# Nanobody design against a UPF0033 domain-containing protein

Target, a UPF0033 domain-containing protein: MKTVELDATGLKCPLPVLKARKALKGLAPGDRLDIRATDPGSPADIRAFCETFGHSLEASEPESGVFLFQILKG

Starting nanobody, numbered sequentially rather than by an antibody scheme: EVQLVESGGGLVQPGGSLRLSCAASGYTSSIPYMGWYRQAPGKGREFVAAIIFGRILYYADSVKGRFTISRDNSKNTVYLQMNSLRAEDTAVYYCAAINEDDLDSRYWGQGTQVTVSS

Computed backbone of the complex, before any changes:
């Protein structure tokens, strides 16, 4: 299992989800992407993306305005 | 280089409908983001609607329920169906795209004028 980190803080919609998809293309099923973002729209964007493309998502409550999304590639 | 060509603008009465089209060409990879922005005279360019990954739809609050974005992936063409048009919708409408090869750059069309007036 490989875990990749992606810093999308400071980026606005649609950049966090676009970068997440690009990073996941380089991963195998069962690998994990941990993405941080600050755009208030990111939770909905990332959730919709994961549901649409069959990835598992664990989202944390924001700390200091930073969301953490843990995506398991399906 | 990605090139975007808008069409479908015009003059329409309040309550009327228009359908905008934007055809993309000159791309060498996928275009994960296509959308519409608009700019009224003396205002900044504002977001209207977008389709991401050909499947996920977003709308500005001011147009929800009235505008519908769609995409024909076989032609890389995005559409904006605009219903129940109001004077406040008067603007130049621009197509925008983000190419997968350069996520930090946004490409723009030349714009199409939409005028809602009696």

All structures and binding effects described here were predicted by computation, not measured in a laboratory.

## The CDR2 and CDR3 contacts

Ile56→Leu + Asn99→Asp was predicted to bind better than the starting nanobody and became the current lead. In CDR2, Leu56 kept the isoleucine's contacts with target Ala48 and Phe49 and also reached Thr52, suggesting that its branching suited this helical surface. Position 99 in CDR3 made no lasting contact before or after, though an indirect contribution could not be excluded.

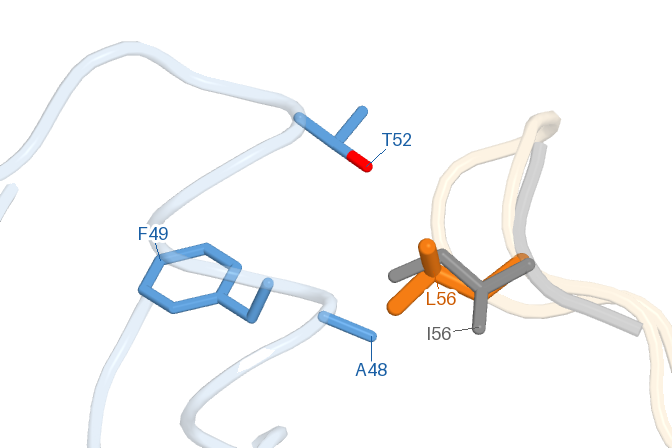
Ile56→Leu beside target Ala48, Phe49 and Thr52, with the old side chain in gray, the new one in orange and target residues in blue. The close-ups each come from a single predicted structure, whose polar contacts are dashed; the description keeps to bonds found in a majority of the models.

Leu103→Pro + Arg106→Tyr, both in CDR3, was predicted to weaken binding greatly. Leu103 had rested against target Leu18 and Lys19, whereas proline only grazed that helix, and binder Glu100 lost its backbone hydrogen bond to target Lys22. Proline's restricted backbone may have reshaped the loop. Position 106 stayed at the fringe, near target Pro14.

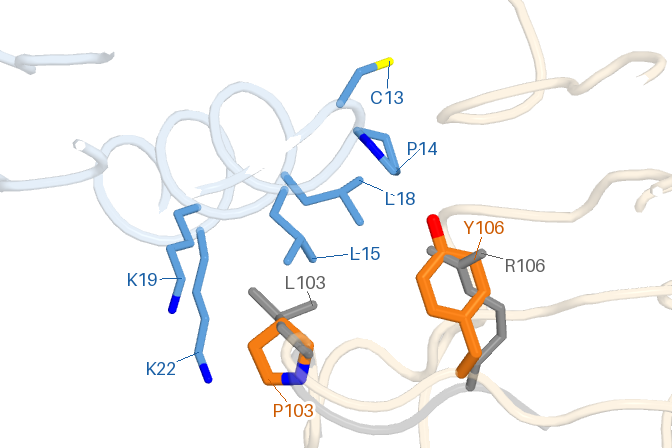
Leu103→Pro + Arg106→Tyr with target Cys13, Pro14, Leu15, Leu18, Lys19 and Lys22.

The Tyr33→Lys + Leu103→Asp mutant was expected to be a much weaker binder than the current lead. It could not be placed reliably on the target, so its contacts were unknown. Tyr33 in CDR1 had covered target Pro14, and Leu103 had met Leu18 and Lys19. Charged replacements plausibly suited that packing poorly, even with a target lysine nearby.

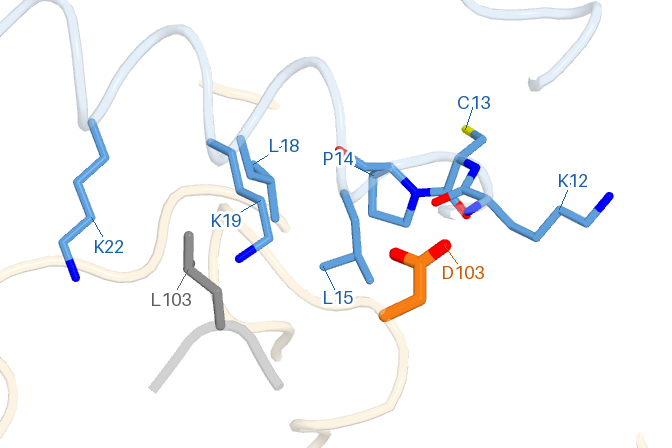
Leu103→Asp, laid onto the earlier design's pose, near target Leu15, Leu18, Lys19 and Lys22.

## The groove between the helices and its edges

Phe53→Asn + Arg55→Tyr was predicted to bind far worse, with no dependable bound arrangement. The binder's Phe53, in CDR2, had sat between target Val17, Leu18 and Arg21 on one side and target Phe49 and Phe53 on the other. Arg55 had leaned on target Thr52 and Phe53. A small, polar asparagine would probably fill this largely hydrophobic groove poorly, although the two mutations were not separated.

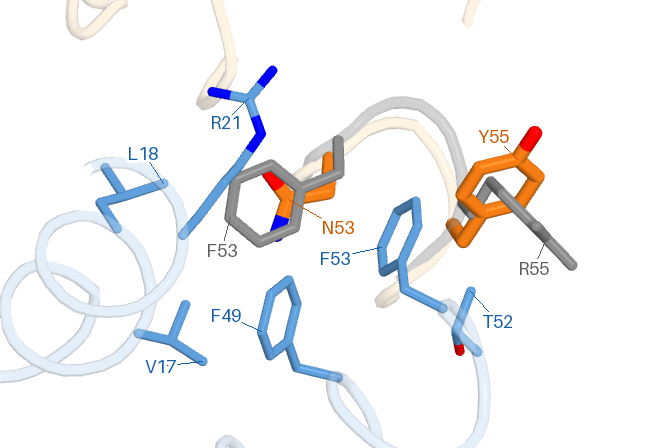
Phe53→Asn + Arg55→Tyr with target Val17, Leu18, Arg21, Phe49, Thr52 and Phe53.

Tyr33→Phe + Tyr58→Phe was predicted to weaken binding sharply. Each mutation removed only a hydroxyl, and the rings still touched target Pro14 and Asp45, respectively. However, position 58 in CDR2 lost its hydrogen bond to Asp45. Leaving a carboxylate against a nonpolar ring without that partner could explain the cost, but the Tyr33 hydroxyl may also have mattered.

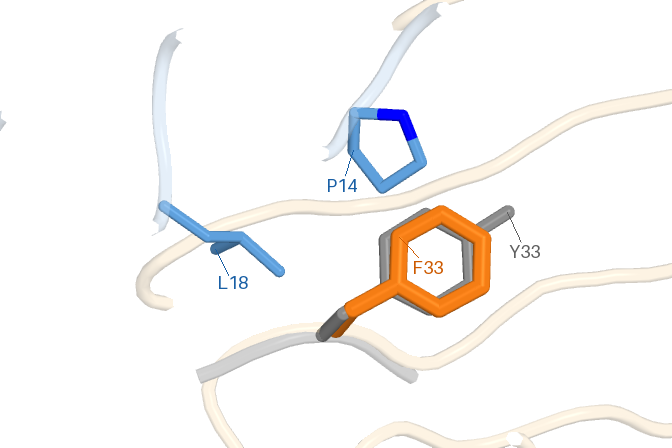
Tyr33→Phe beside target Pro14 and Leu18.

With Arg55→Glu + Leu103→Ile, the nanobody was expected to be a weaker binder. Glu55 still met target Phe53 but no longer Thr52, and Ile103 kept target Lys19 but gave up Leu18. Glutamate is shorter than arginine, and isoleucine branches closer to the backbone than leucine, so both may have lacked the necessary reach.

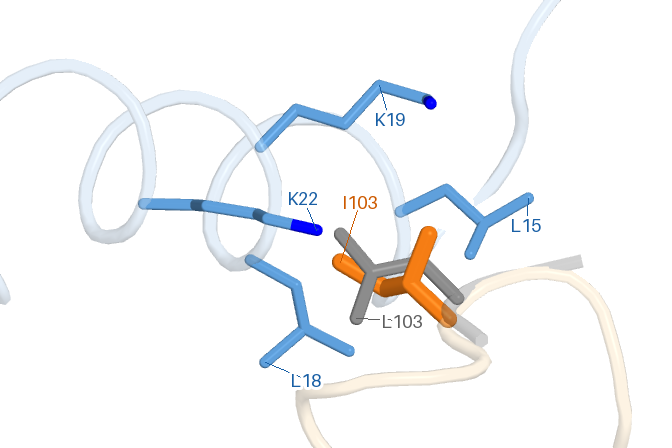
Leu103→Ile with target Leu15, Leu18, Lys19 and Lys22.

Tyr33→Phe + Phe53→Lys was predicted to bind much worse, and its position on the target was uncertain. Lysine would bring a positive charge into the hydrophobic groove, close to target Arg21, which seemed a likely penalty. The hydroxyl of binder Tyr33, whose ring had covered target Pro14, was removed too, so the cause remained ambiguous.

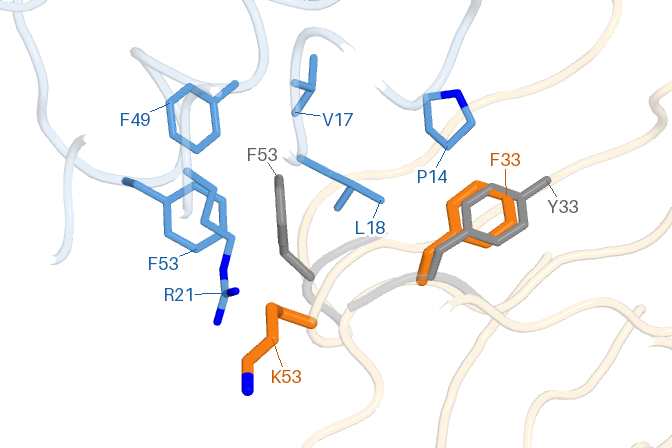
Tyr33→Phe + Phe53→Lys with target Pro14, Val17, Leu18, Arg21, Phe49 and Phe53.

The Ile52→Val + Phe53→Tyr mutant was expected to be a far weaker binder and gave no trustworthy model of the complex. Ile52 had only brushed target Pro14, Val17 and Leu18. The groove may have had no room or polar partner for a hydroxyl at position 53, or shortening Ile52 may have removed support for CDR2.

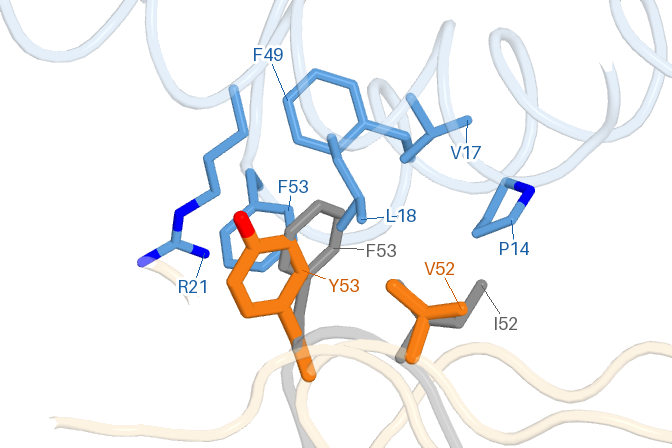
Ile52→Val + Phe53→Tyr with target Pro14, Val17, Leu18, Arg21, Phe49 and Phe53.

## The target helix from Asp45 to Phe53

Met34→Ile + Tyr58→Lys was predicted to strengthen binding, and both mutations joined the current lead. Lys58 replaced the tyrosine's hydrogen bond to target Asp45 with a salt bridge, while binder Asp104 regained a salt bridge to target Lys19 seen in the starting design. Together with the phenylalanine mutant, this suggested that Asp45 favored a hydrogen-bond donor or positive charge opposite it. Position 34 in CDR1 had no persistent target contact, so any contribution from it was presumably indirect.

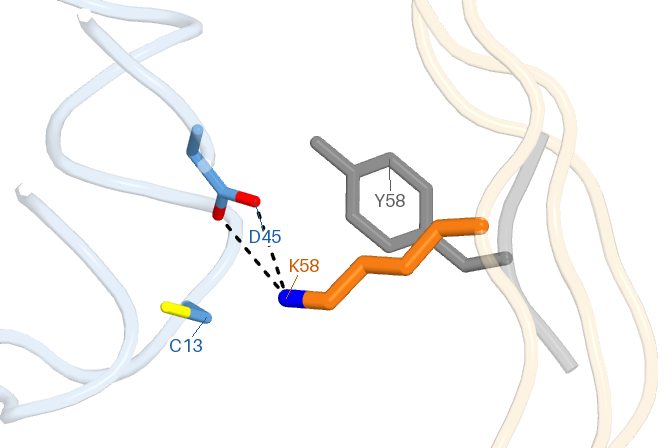
Tyr58→Lys beside target Cys13 and Asp45.

Arg55→Tyr + Leu56→His was predicted to bind worse than this new lead. Tyr55 preserved the contacts with target Thr52 and Phe53. His56 stayed on target Ala48 and hydrogen-bonded to Asp45, but left Phe49 and Thr52. Elsewhere, binder Ile52 and Lys58 picked up target Pro14 and Cys13, while Tyr33 lost target Leu18. The new contacts apparently did not repay the lost hydrophobic packing.

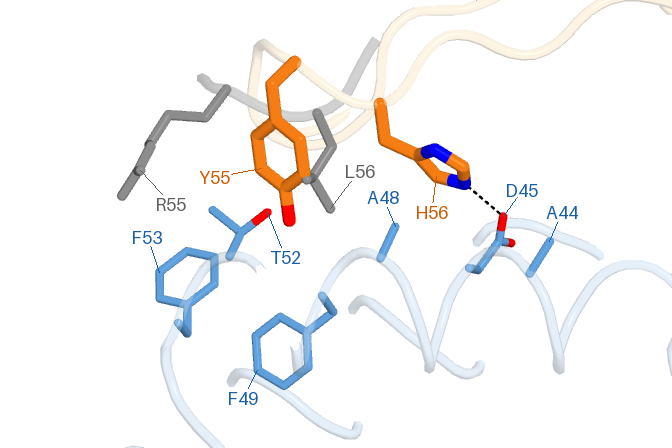
Arg55→Tyr + Leu56→His with target Asp45, Ala48, Phe49, Thr52 and Phe53.

Leu56→Tyr + Asp104→Gly was predicted to weaken binding. Like histidine, Tyr56 traded target Phe49 and Thr52 for a hydrogen bond to Asp45. Gly104 removed the salt bridge to target Lys19 and may have loosened CDR3. Either loss could have accounted for the result.

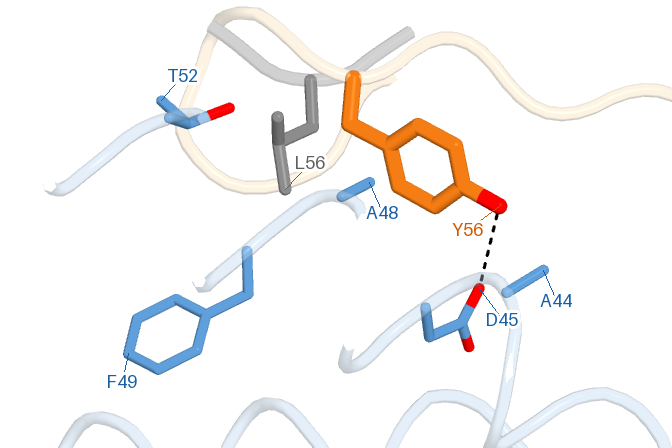
Leu56→Tyr with target Ala44, Asp45, Ala48, Phe49 and Thr52.

Phe53→Leu + Arg55→Lys was predicted to bind about as well as the current lead and was not kept. Leu53 held the groove contacts except target Val17, and Lys55 lay against target Thr52 and Phe53 as arginine had. The nanobody gained contacts with target Cys13 and Pro14 but lost some with Leu18, Lys19 and Lys25. Hydrophobic character at position 53 thus seemed more important than an aromatic ring.

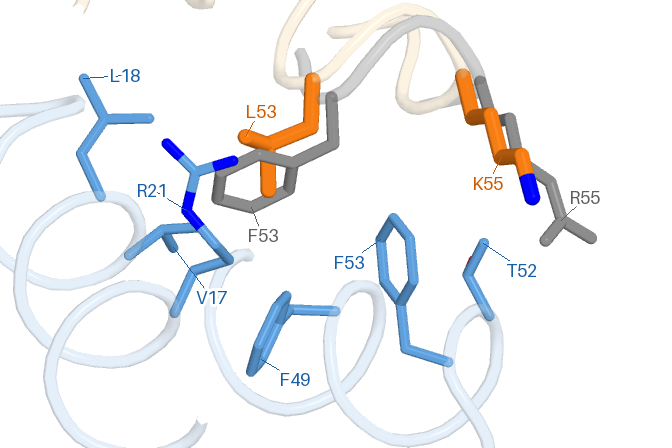
Phe53→Leu + Arg55→Lys with target Val17, Leu18, Arg21, Phe49, Thr52 and Phe53.

## Around target Pro14, Leu18 and the basic helix face

Pro32→Leu + Arg106→Tyr left predicted binding essentially unchanged, and the current lead stayed. In CDR1, Leu32 only skimmed target Leu18 and Arg21, where proline had sat against Leu18, and binder Tyr33 also lost Leu18. The contacts did not explain why this was tolerated. Tyr106 remained marginal near target Cys13 and Pro14, and its apparent harmlessness pointed to Pro103 as the likelier problem in their earlier pairing.

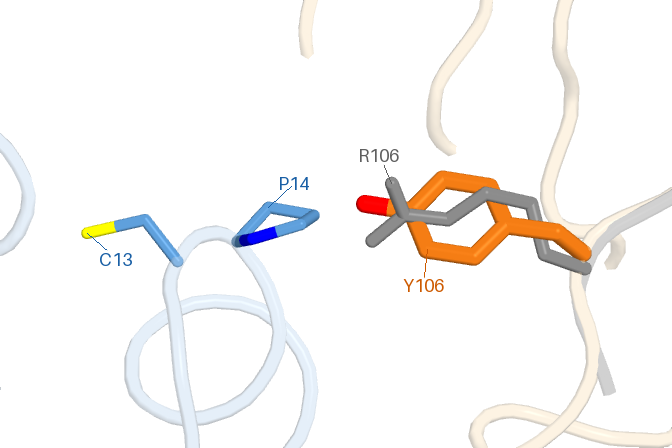
Arg106→Tyr beside target Cys13 and Pro14.

The Leu56→Asn + Ile98→Leu mutant was expected to be a much weaker binder. Asn56 hydrogen-bonded to target Thr52 but gave up the packing against Ala48, Phe49 and Thr52. In CDR3, Leu98 retained target Pro14 and Leu18, although binder Asp104 lost its salt bridge to Lys19. Exchanging nonpolar contact for a hydrogen bond at position 56 again looked costly, but Leu98 could have contributed.

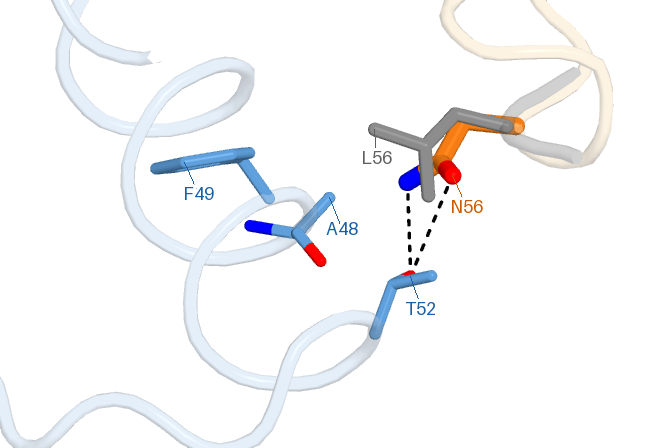
Leu56→Asn with target Ala48, Phe49 and Thr52.

Pro32→Val + Glu100→Asp was predicted to bind better and became the current lead. Val32 maintained the contact with target Leu18. Glu100 had formed salt bridges with target Arg21 and Lys25; Asp100 kept the one to Lys25 and made a backbone hydrogen bond to Lys22. The shorter acid may have seated CDR3 more snugly against this basic helix, though valine could have shared the credit.

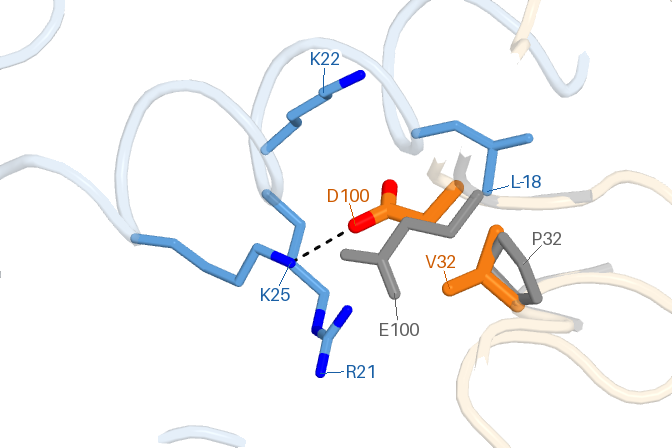
Pro32→Val + Glu100→Asp with target Leu18, Arg21, Lys22 and Lys25.

Asp100→Gly + Leu103→Trp was predicted to weaken binding severely. Gly100 lost both the hydrogen bond to target Lys22 and the salt bridge to Lys25. Trp103 lay along target Lys19 and Lys22 and missed Leu18, perhaps because it was too bulky for the leucine's place. Binder Tyr33 also lost Leu18, while Lys58 gained a contact with target Cys13.

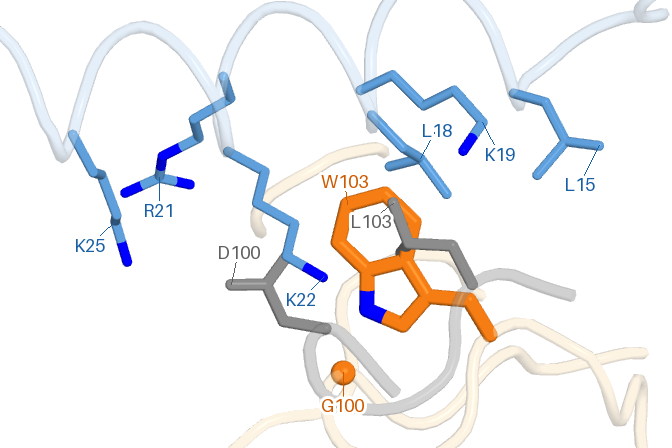
Asp100→Gly + Leu103→Trp with target Leu18, Lys19, Lys22 and Lys25.

With Phe53→Leu + Arg106→Trp, predicted binding was about the same, and neither mutation was carried forward. Leu53 again occupied the groove without reaching target Val17. Trp106 settled against target Pro14 and Lys58 reached Cys13, while Tyr33 lost target Leu18. These gains and losses may have balanced out.

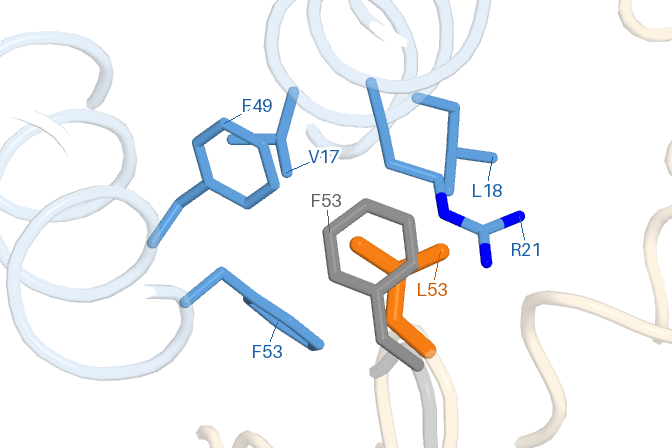
Phe53→Leu among target Val17, Leu18, Arg21, Phe49 and Phe53.

Phe53→Glu + Asp100→Tyr was predicted to bind far worse. Glu53 formed salt bridges with target Arg21 and Lys25 but abandoned Val17, Leu18 and Phe49, and binder Leu56 came away from target Ala48, Phe49 and Thr52. Tyr100 lost the aspartate's polar bonds and only brushed target Arg21 and Lys22. The new charge pairs, and added contacts from binder Val32, Ile52 and Arg55, apparently could not offset these losses.

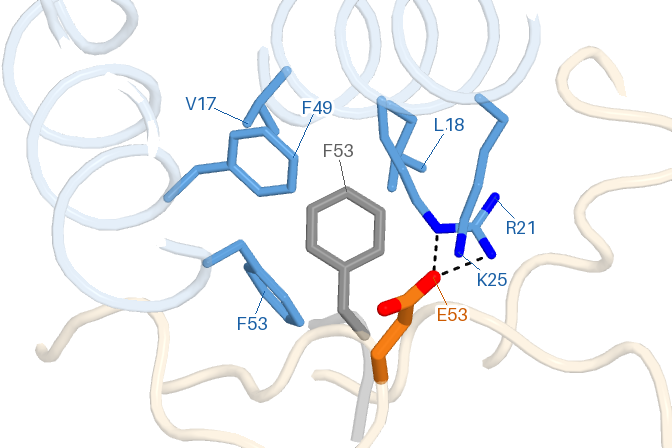
Phe53→Glu with target Val17, Leu18, Arg21, Lys25, Phe49 and Phe53.

## The whole interface

The best design carried Pro32→Val + Met34→Ile + Ile56→Leu + Tyr58→Lys + Asn99→Asp + Glu100→Asp. It was predicted to bind far better than the starting nanobody, with a confidently modelled interface.

Its sequence: EVQLVESGGGLVQPGGSLRLSCAASGYTSSIVYIGWYRQAPGKGREFVAAIIFGRLLKYADSVKGRFTISRDNSKNTVYLQMNSLRAEDTAVYYCAAIDDDDLDSRYWGQGTQVTVSS

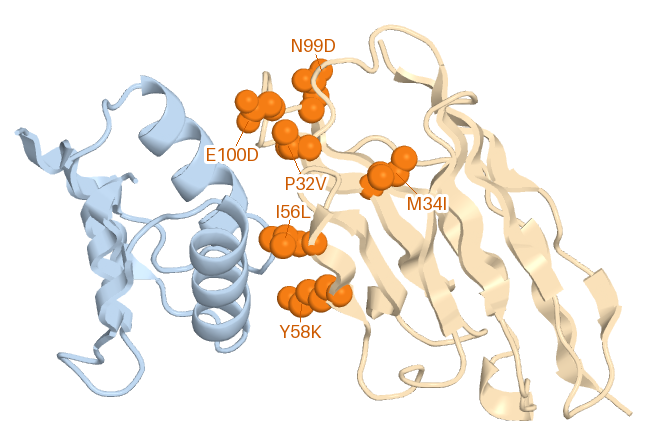
The final complex, with the target in pale blue, the binder in pale orange and side chains that differ from the start as orange spheres.

The predictions favored a hydrophobic center with complementary charges around it, although every mutant paired two mutations, so individual preferences remained inferences. At the center, binder position 53 suited phenylalanine or leucine in the groove, and position 56 suited leucine against target Ala48, Phe49 and Thr52. Binder Val32, Tyr33, Ile98 and Leu103 surrounded target Leu18, with Tyr33 and Ile98 also covering Pro14.

Around the edge, the models favored lysine at binder position 58 opposite target Asp45, and aspartate at 100 facing target Lys22 and Lys25. A long, basic side chain fitted at 55, while 106 tolerated aromatic replacements.

The predictions argued against polar or charged residues at 53, tyrosine included, and against trading the packing at 56 for a hydrogen bond. They also favored retaining Tyr33, Leu103 and an acid at 100, since every mutant that gave up one of these was expected to be a weaker binder.